# Minibinder variants against a putative Leptospira transposase

The target is a putative transposase from Leptospira, possibly just one domain of it.

Target sequence: MNKKGKYSPEFKEQAVKRTLSGSFTIKEVAGSLGISYFVLRQWRGKYLKKSEDQLPLTDKQLKESEELKKLRKENLKLKEEVTILKKFAAMLSREQNPD

Starting binder: SRRLLRELQRLLRKLMRDNAAGKSRRTLSDTYFEVVRVAMELHAELPGDADMNAAMDNFQKVGEIIDEAPEIDYRAVAAYLDAAERSLARIN

Predicted structure:
């Protein structure tokens, strides 16, 4: 069982990558994951500093990253559509059962 | 926590100078990172402090501009930084 307030390096990396995808803001990703805007912003800053200390990505790695970014963007949009539909369904349920 | 407040105010003034000079998004982002690092430490030592909370709200607005705007609106950033500075000054 994961304890609140301690995140795996893999989770942090995936959260940061969502903010770099171009699909969602830091605020949106933090909200969807239930974490602090500032916590995610600081993870992102650390990640970007490490990337600057590494050799530049090859052209192949850049193309693969762009394709993965597109698929993740589509996946996140679909997940958000489901969330919106669930919220809408809850609203309809309340309207069908007025006081 | 008095030491953290002085450090935060010093970093905030540096960010305000960089913004007034029209520095690049990257320069602003680097300075902002250090502002937030110290701000989070101070915020944890001042739970529920209204002035600290107001400063954090303004810092978030600045971060949203630096990270998300197609172009940096330096005047908007300056306004949020000024508001944050006034909030911090009330903590004394």
């Amino acid at each position: 069982m994961n304890k609140k307030g301690k995140y795996s390096p893999e989770f942090k990396e995936q959260a940061v990558k969502r903010t770099l995808s171009g699909s969602f803001t830091i605020k949106e990703v933090a909200g969807s994951l239930g974490i602090s805007y500032f916590v995610l912003r600081q993870w992102r800053g650390k990640y970007l500093k490490k990337s600057e200390d590494q050799l530049p990505l090859t052209d192949k790695q850049l193309k693969e990253s762009e394709e993965l970014k597109k698929l993740r963007k589509e996946n996140l949009k679909l997940k958000e559509e489901v969330t919106i539909l669930k919220k809408f369904a809850a609203m309809l349920s309340r309207e069908q059962n007025p006081d | 926590s008095r030491r953290l407040l002085r450090e935060l105010q010093r970093l905030l003034r540096k960010l305000m100078r960089d913004n007034a000079a029209g520095k690049s998004r990257r320069t602003l982002s680097d300075t902002y990172f250090e502002v937030v690092r110290v701000a989070m430490e101070l915020h944890a030592e001042l739970p529920g402090d209204a002035d600290m909370n107001a400063a954090m709200d303004n810092f978030q607005k600045v971060g949203e501009i630096i990270d998300e705007a197609p172009e940096i609106d330096y005047r908007a950033v300056a306004a949020y930084l000024d508001a944050a500075e006034r909030s911090l000054a009330r903590i004394n």

Every structure and outcome here was computed, and nothing about binding was measured.

## The edge near the target's Thr25 and the patch around its Phe38

The first variant was T31D+E68D. Thr31, in the binder's second helix, had no steady target contact, while Glu68, in its third, rested against the target's Thr25. The pair scored above the starting design and became the reference. Asp31 still had no steady partner, but Asp68 kept Thr25 and hydrogen-bonded to the backbone of the target's Ile26. The binder's Ser29 also gained a backbone hydrogen bond with the target's Arg41. The shorter acid may fit this edge better, though neither change was tested alone.

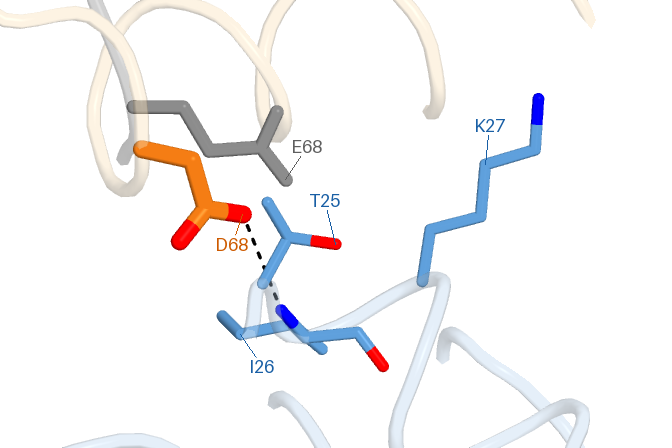
E68D beside the target's Thr25, Ile26 and Lys27, with the old side chain gray, the new one orange and target residues blue. Dashes in these pictures mark polar contacts in a single prediction; the text counts only contacts that most of the models share.

M56Y replaced a third-helix methionine that lay against the target's Phe38. It ranked worse than the reference. Tyr56 still touched Phe38, so a rigid ring may simply fit there less well than a flexible chain.

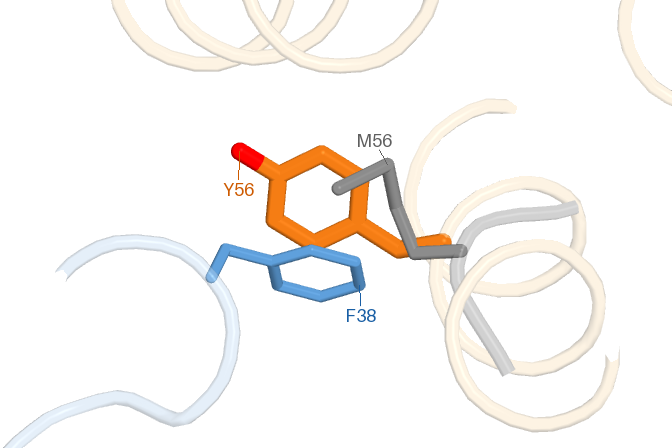
M56Y next to the target's Phe38.

One turn along, Q60E altered a glutamine that leaned on the target's Tyr37 and Phe38. The predicted effect was strongly negative. Glu60 kept both contacts and formed a salt bridge with the target's Lys27, but the backbone hydrogen bonds just gained by the binder's Ser29 and Asp68 disappeared, as did its Glu64's packing against Tyr37. A charge beside the rings may have cost more than the bridge returned.

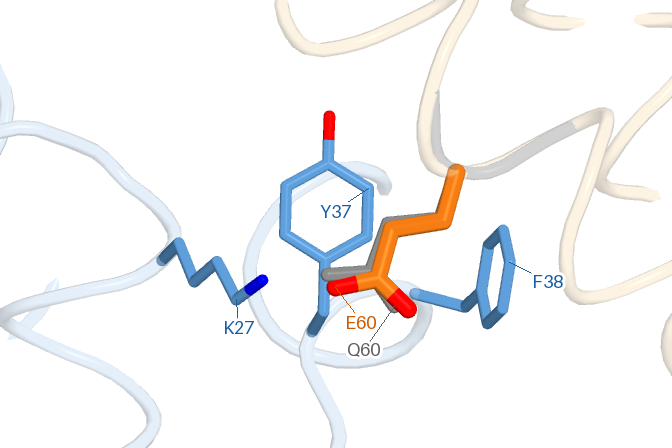
Q60E with the target's Lys27, Tyr37 and Phe38, the old binder laid onto the new pose.

## The second helix and its neighbors along the target's Phe38, Arg41 and Gln42

Y32L exchanged a tyrosine that lay along the target's Arg41. It was predicted to stabilize the complex and became the reference, with Asp31 and Asp68 retained. Leu32 still contacted Arg41. Elsewhere, the binder's Ser29 lost its backbone hydrogen bond, Glu64 eased off the target's Tyr37, and Asp67 stopped packing against Arg41 while keeping its salt bridge. Those losses do not explain a gain, but a compact hydrocarbon may suit the arginine's aliphatic stem better than a bulky ring.

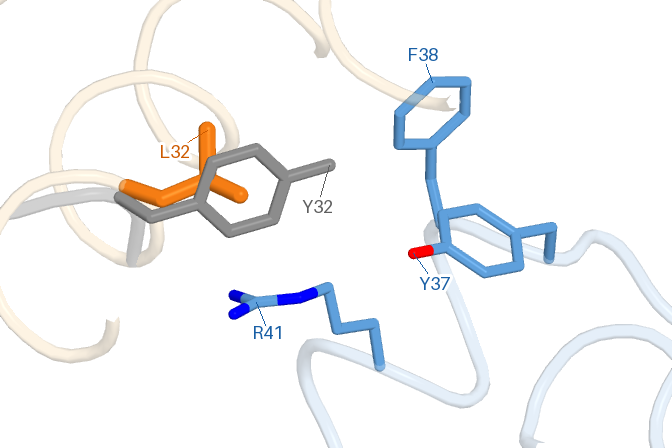
Y32L among the target's Tyr37, Phe38 and Arg41.

In M40Y+E64S, the outgoing methionine covered the target's Phe38 and Val39, while the glutamate only grazed its Lys27 and Tyr37. This variant scored below the reference. Tyr40 kept methionine's partners, Ser64 just brushed Tyr37, and the binder's Phe59 came away from Phe38. The ring may have disturbed the packing around Phe38, although the serine could also have contributed.

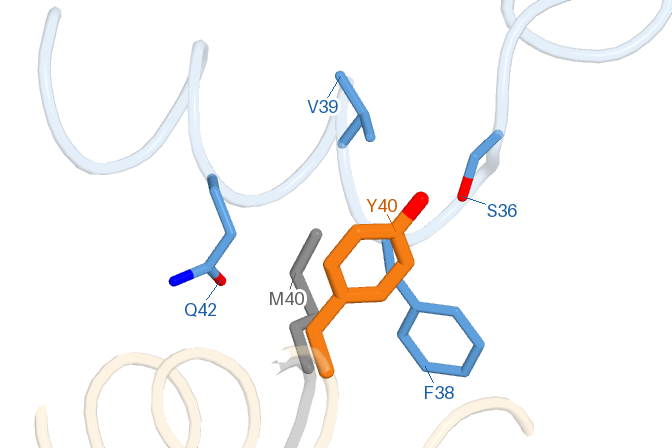
M40Y with the target's Ser36, Phe38, Val39 and Gln42.

F33V replaced a phenylalanine that spread over the target's Gln42, Gly45 and Lys46 and shared a backbone hydrogen bond with Gln42. It was predicted to diminish binding sharply. Val33 made only glancing contact with the target's Arg41 and Gln42. Glycine leaves an open patch on a helix, which a broad ring can cover and valine is probably too short to reach.

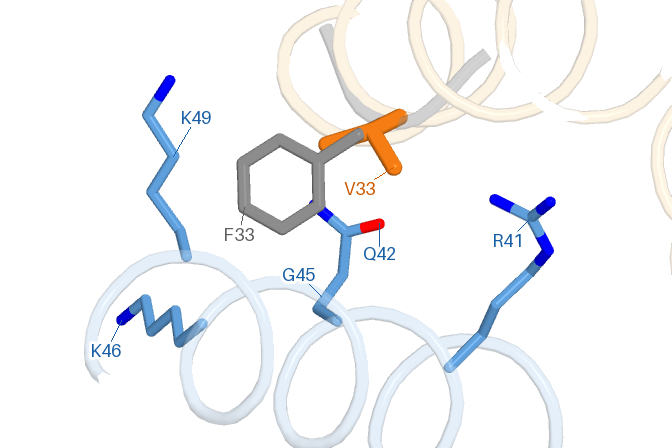
F33V facing the target's Arg41, Gln42, Gly45, Lys46 and Lys49.

F59H+D68Y changed two third-helix residues, Phe59 against the target's Phe38 and Asp68 against its Thr25. It ranked far worse, and the binder could no longer be placed reliably on the target. Histidine may be too polar for the hydrophobic cluster, or tyrosine too bulky for the edge.

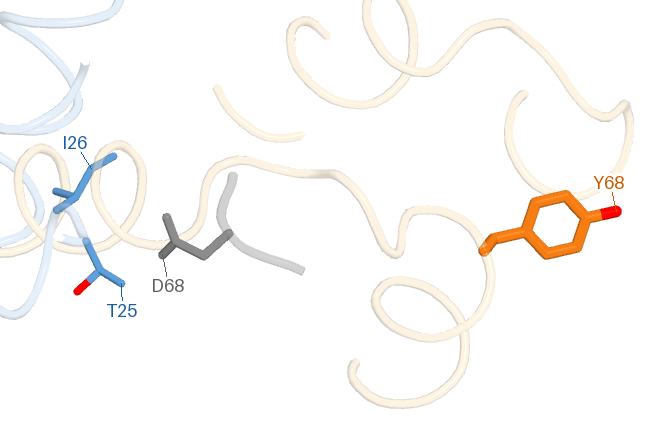
D68Y near the target's Thr25 and Ile26, the variant laid onto the earlier design's pose.

V36T+Q60I altered Val36, which nestled against the target's Phe38 and Gln42, and Gln60, which touched its Tyr37 and Phe38. The result scored far below the reference. Thr36 kept Phe38 and hydrogen-bonded to Gln42, and Ile60 retained both rings. The binder's Met40 also reached Gln42, and its Glu64 formed a salt bridge with the target's Lys27. These contacts do not account for the drop, though a hydroxyl at 36 or a branched side chain at 60 might fit poorly.

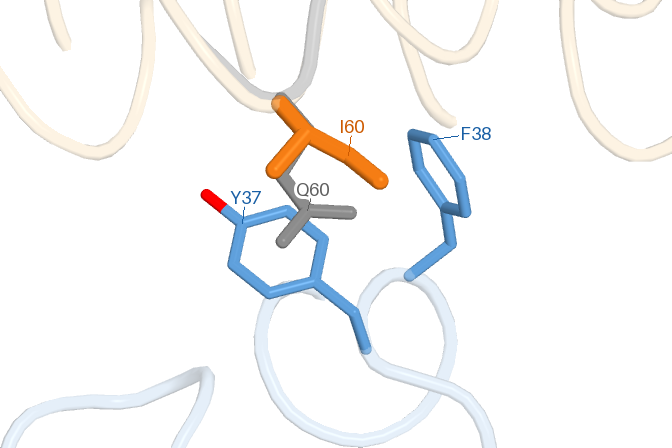
Q60I against the target's Tyr37 and Phe38, the old binder laid onto the new pose.

Q60S shortened that same glutamine beside the target's Tyr37 and Phe38. Its predicted effect was negative. Ser60 still touched both rings and the binder's Glu64 again paired with the target's Lys27, but the binder's Phe59 lost Phe38. Taken with Q60E, this suggests that glutamine's length and neutrality both matter.

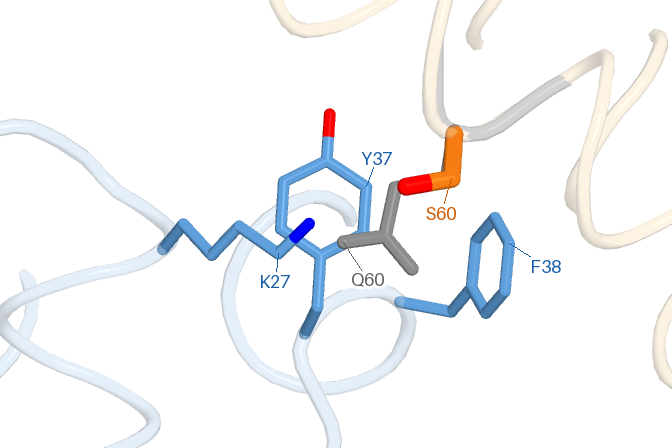
Q60S with the target's Lys27, Tyr37 and Phe38, the old binder laid onto the new pose.

V36S changed only the valine lying against the target's Phe38 and Gln42. The variant ranked worse. Ser36 hardly reached either residue, though the binder's Met40 picked up Gln42. Valine's methyl groups probably fill a space that a small polar side chain leaves open.

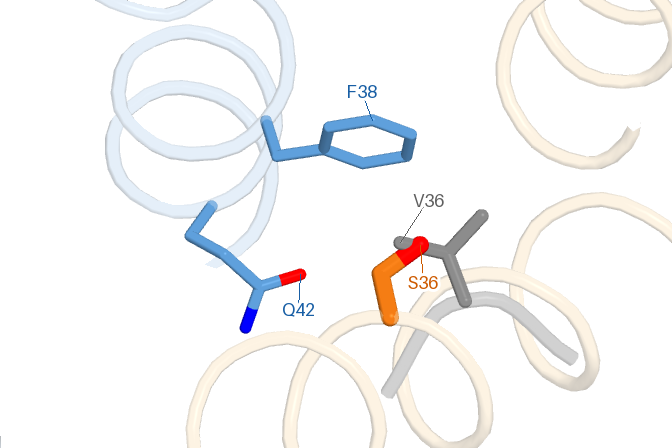
V36S beside the target's Phe38 and Gln42.

M56V returned to the methionine touching the target's Phe38. It was predicted to destabilize the complex considerably. Val56 kept that contact, and the binder's Glu64 paired with the target's Lys27, but the salt bridge from the binder's Asp67 to the target's Arg44 broke. Since both tyrosine and valine fell short, a long, adaptable side chain seems to matter more than hydrophobicity alone.

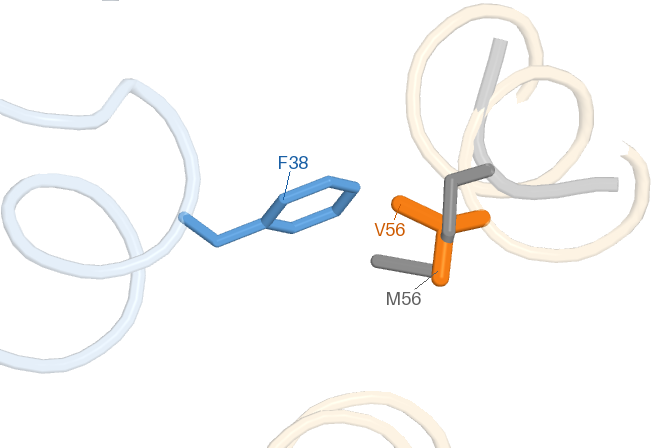
M56V next to the target's Phe38.

L32D put an acid in place of the leucine resting on the target's Arg41. It scored well below the reference. Asp32 formed a salt bridge with Arg41, and the binder's Glu64 settled against the target's Tyr37. However, the binder's Ser29 lost its hydrogen bond to Arg41, and its Phe33 lost the target's Lys46. The arginine already had an acidic partner in the binder's Asp67, so nonpolar cover was probably worth more here.

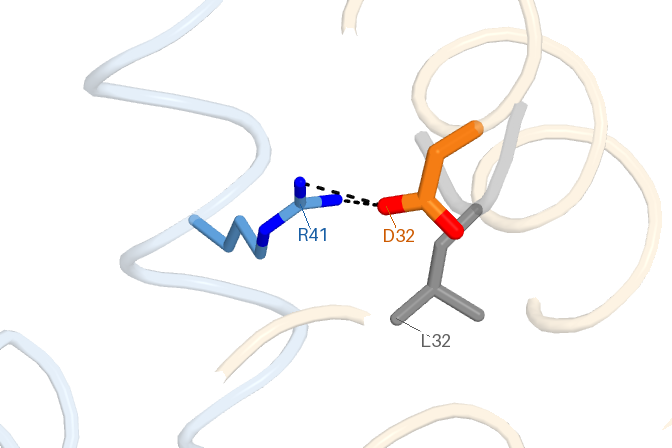
L32D beside the target's Arg41.

M40F replaced the methionine over the target's Phe38 and Val39. The predicted effect was large and negative. Phe40 touched the same residues, and the binder's Glu64 bridged to the target's Lys27, so the contacts offer no clear cause. As with tyrosine earlier, a ring may be too stiff for this spot.

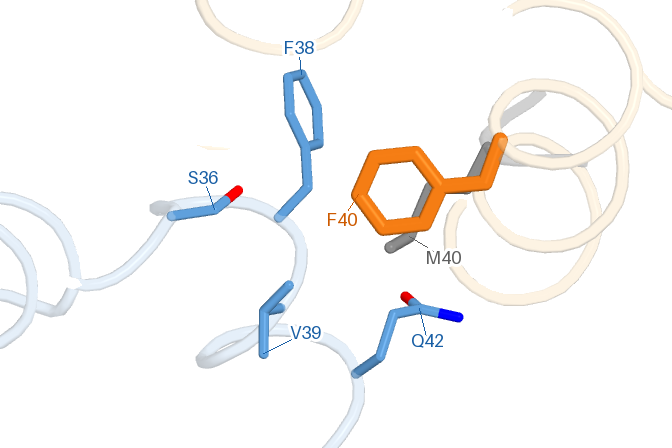
M40F with the target's Ser36, Phe38, Val39 and Gln42.

## Around the target's arginines and Gly45

D67N altered a third-helix aspartate that touched the target's Ile26 and formed salt bridges with its Arg41 and Arg44. It ranked far worse, and no dependable binding arrangement emerged. Asparagine is nearly the same shape but neutral, which points to the negative charge as an anchor.

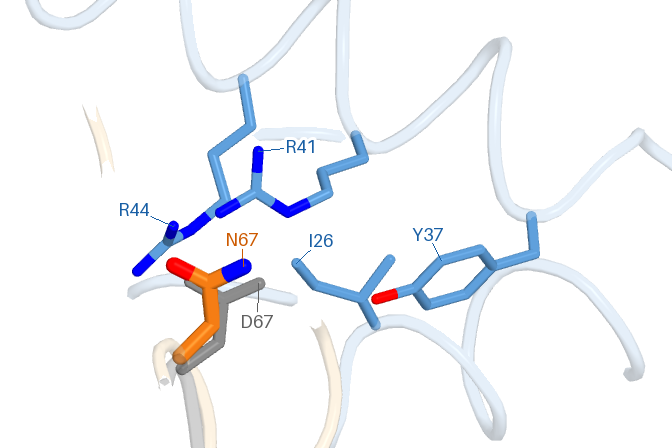
D67N near the target's Ile26, Tyr37, Arg41 and Arg44, the variant laid onto the earlier design's pose.

L32Y+I66M restored the original tyrosine where leucine lay along the target's Arg41, and replaced an isoleucine that only skimmed that arginine. The pair was predicted to diminish binding greatly. Tyr32 contacted Arg41 and Met66 remained marginal, while the binder's Ser29 and Phe33 lost their hydrogen bonds to the target's Arg41 and Gln42, respectively. This agreed with the earlier preference for leucine, although Met66 may have added to the drop.

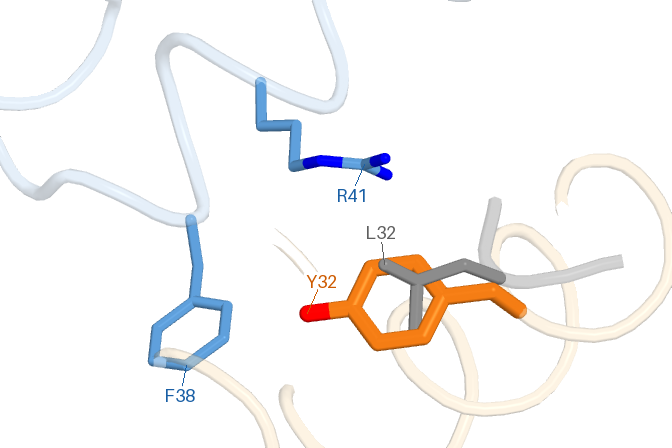
L32Y with the target's Phe38 and Arg41.

L32R+E64K introduced positive charges at the leucine against the target's Arg41 and the glutamate loosely beside its Lys27 and Tyr37. It scored far below the reference, leaving the binder's position uncertain. Repulsion from this basic surface is a plausible cause, but the separate effects of the changes are unknown.

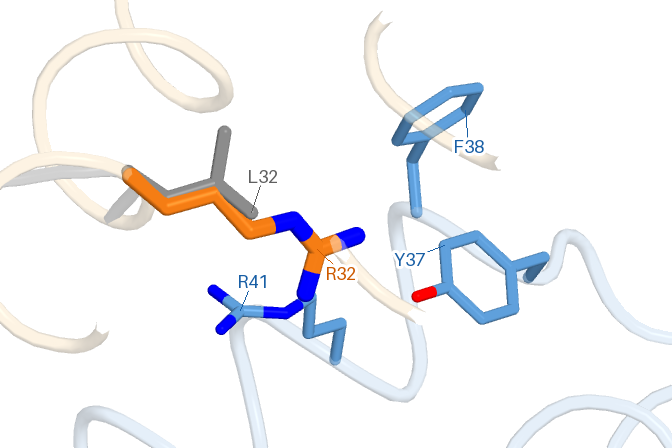
L32R near the target's Tyr37, Phe38 and Arg41, the variant laid onto the earlier design's pose.

F33L+M40Y replaced both the ring covering the target's Gln42, Gly45 and Lys46 and the methionine on its Phe38 and Val39. The predicted effect was severely negative, with no trustworthy model of the complex. The earlier variant containing Tyr40 had stayed docked, so losing the ring at 33 likely contributed, perhaps compounded by the tyrosine.

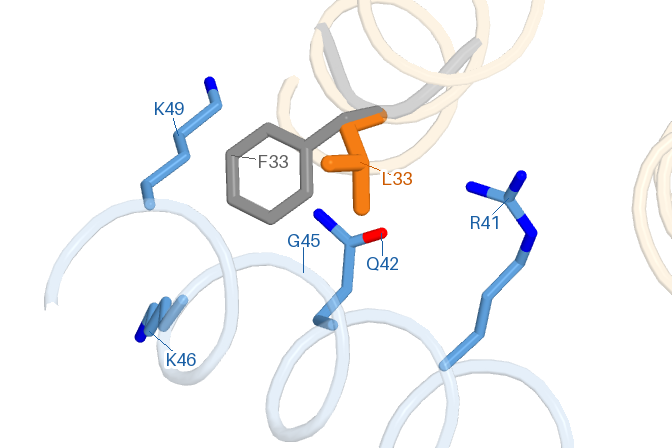
F33L facing the target's Arg41, Gln42, Gly45, Lys46 and Lys49, the variant laid onto the earlier design's pose.

S29W enlarged a second-helix serine that hydrogen-bonded to the target's Arg41. The variant ranked much worse and had no convincing placement on the target. Tryptophan lacks serine's hydroxyl and probably crowded the arginine.

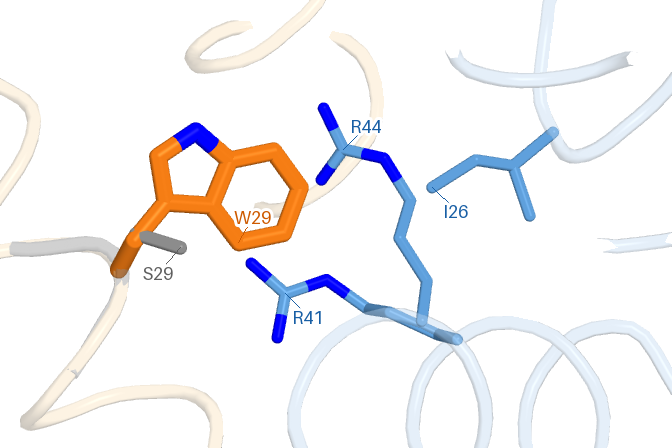
S29W near the target's Ile26, Arg41 and Arg44, the variant laid onto the earlier design's pose.

## What the predictions favor

The best design carried T31D+Y32L+E68D. It ranked far better than the start, and its interface was predicted with confidence.

Final binder: SRRLLRELQRLLRKLMRDNAAGKSRRTLSDDLFEVVRVAMELHAELPGDADMNAAMDNFQKVGEIIDDAPEIDYRAVAAYLDAAERSLARIN

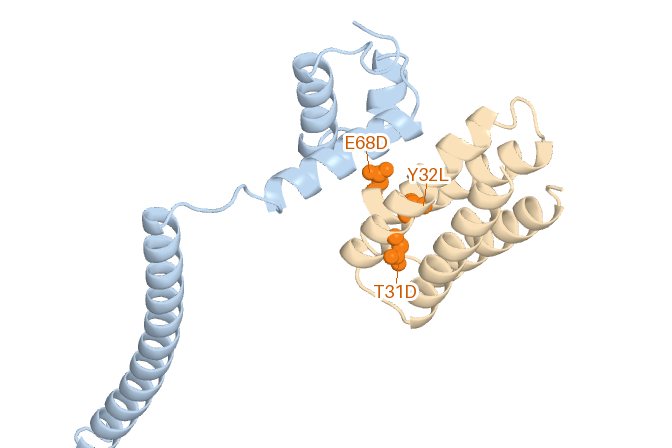
The final complex, with the target pale blue, the binder pale orange and the side chains that differ from the start as orange spheres.

Around the target's Phe38, the predictions favored a closely fitted cluster of binder residues: small, nonpolar Val36, flexible Met40 and Met56, and long, neutral Gln60. Phe59 completed it, though that position was never changed alone. The target's Gln42, Gly45 and Lys46 called for a broad ring such as the binder's Phe33.

At the target's Arg41, the preferred binder supplied a small hydrogen-bonding Ser29, an aliphatic Leu32 and a negative Asp67 that also engaged the target's Arg44. At the edges, the binder's Arg26 paired with the target's Glu52 but went untested, and its Asp68 by the target's Thr25 was favored only together with Asp31.

The predictions argued against rings at binder positions 40 and 56, bulk at 29, smaller side chains at 33 and 36, acids at 32 and 60, neutralizing 67, and making 32 and 64 positive together. Extra salt bridges were a poor guide, since every variant that gained one to the target's Lys27 ranked worse. Preserving the fit around the target's Phe38 and its arginines appeared to matter more.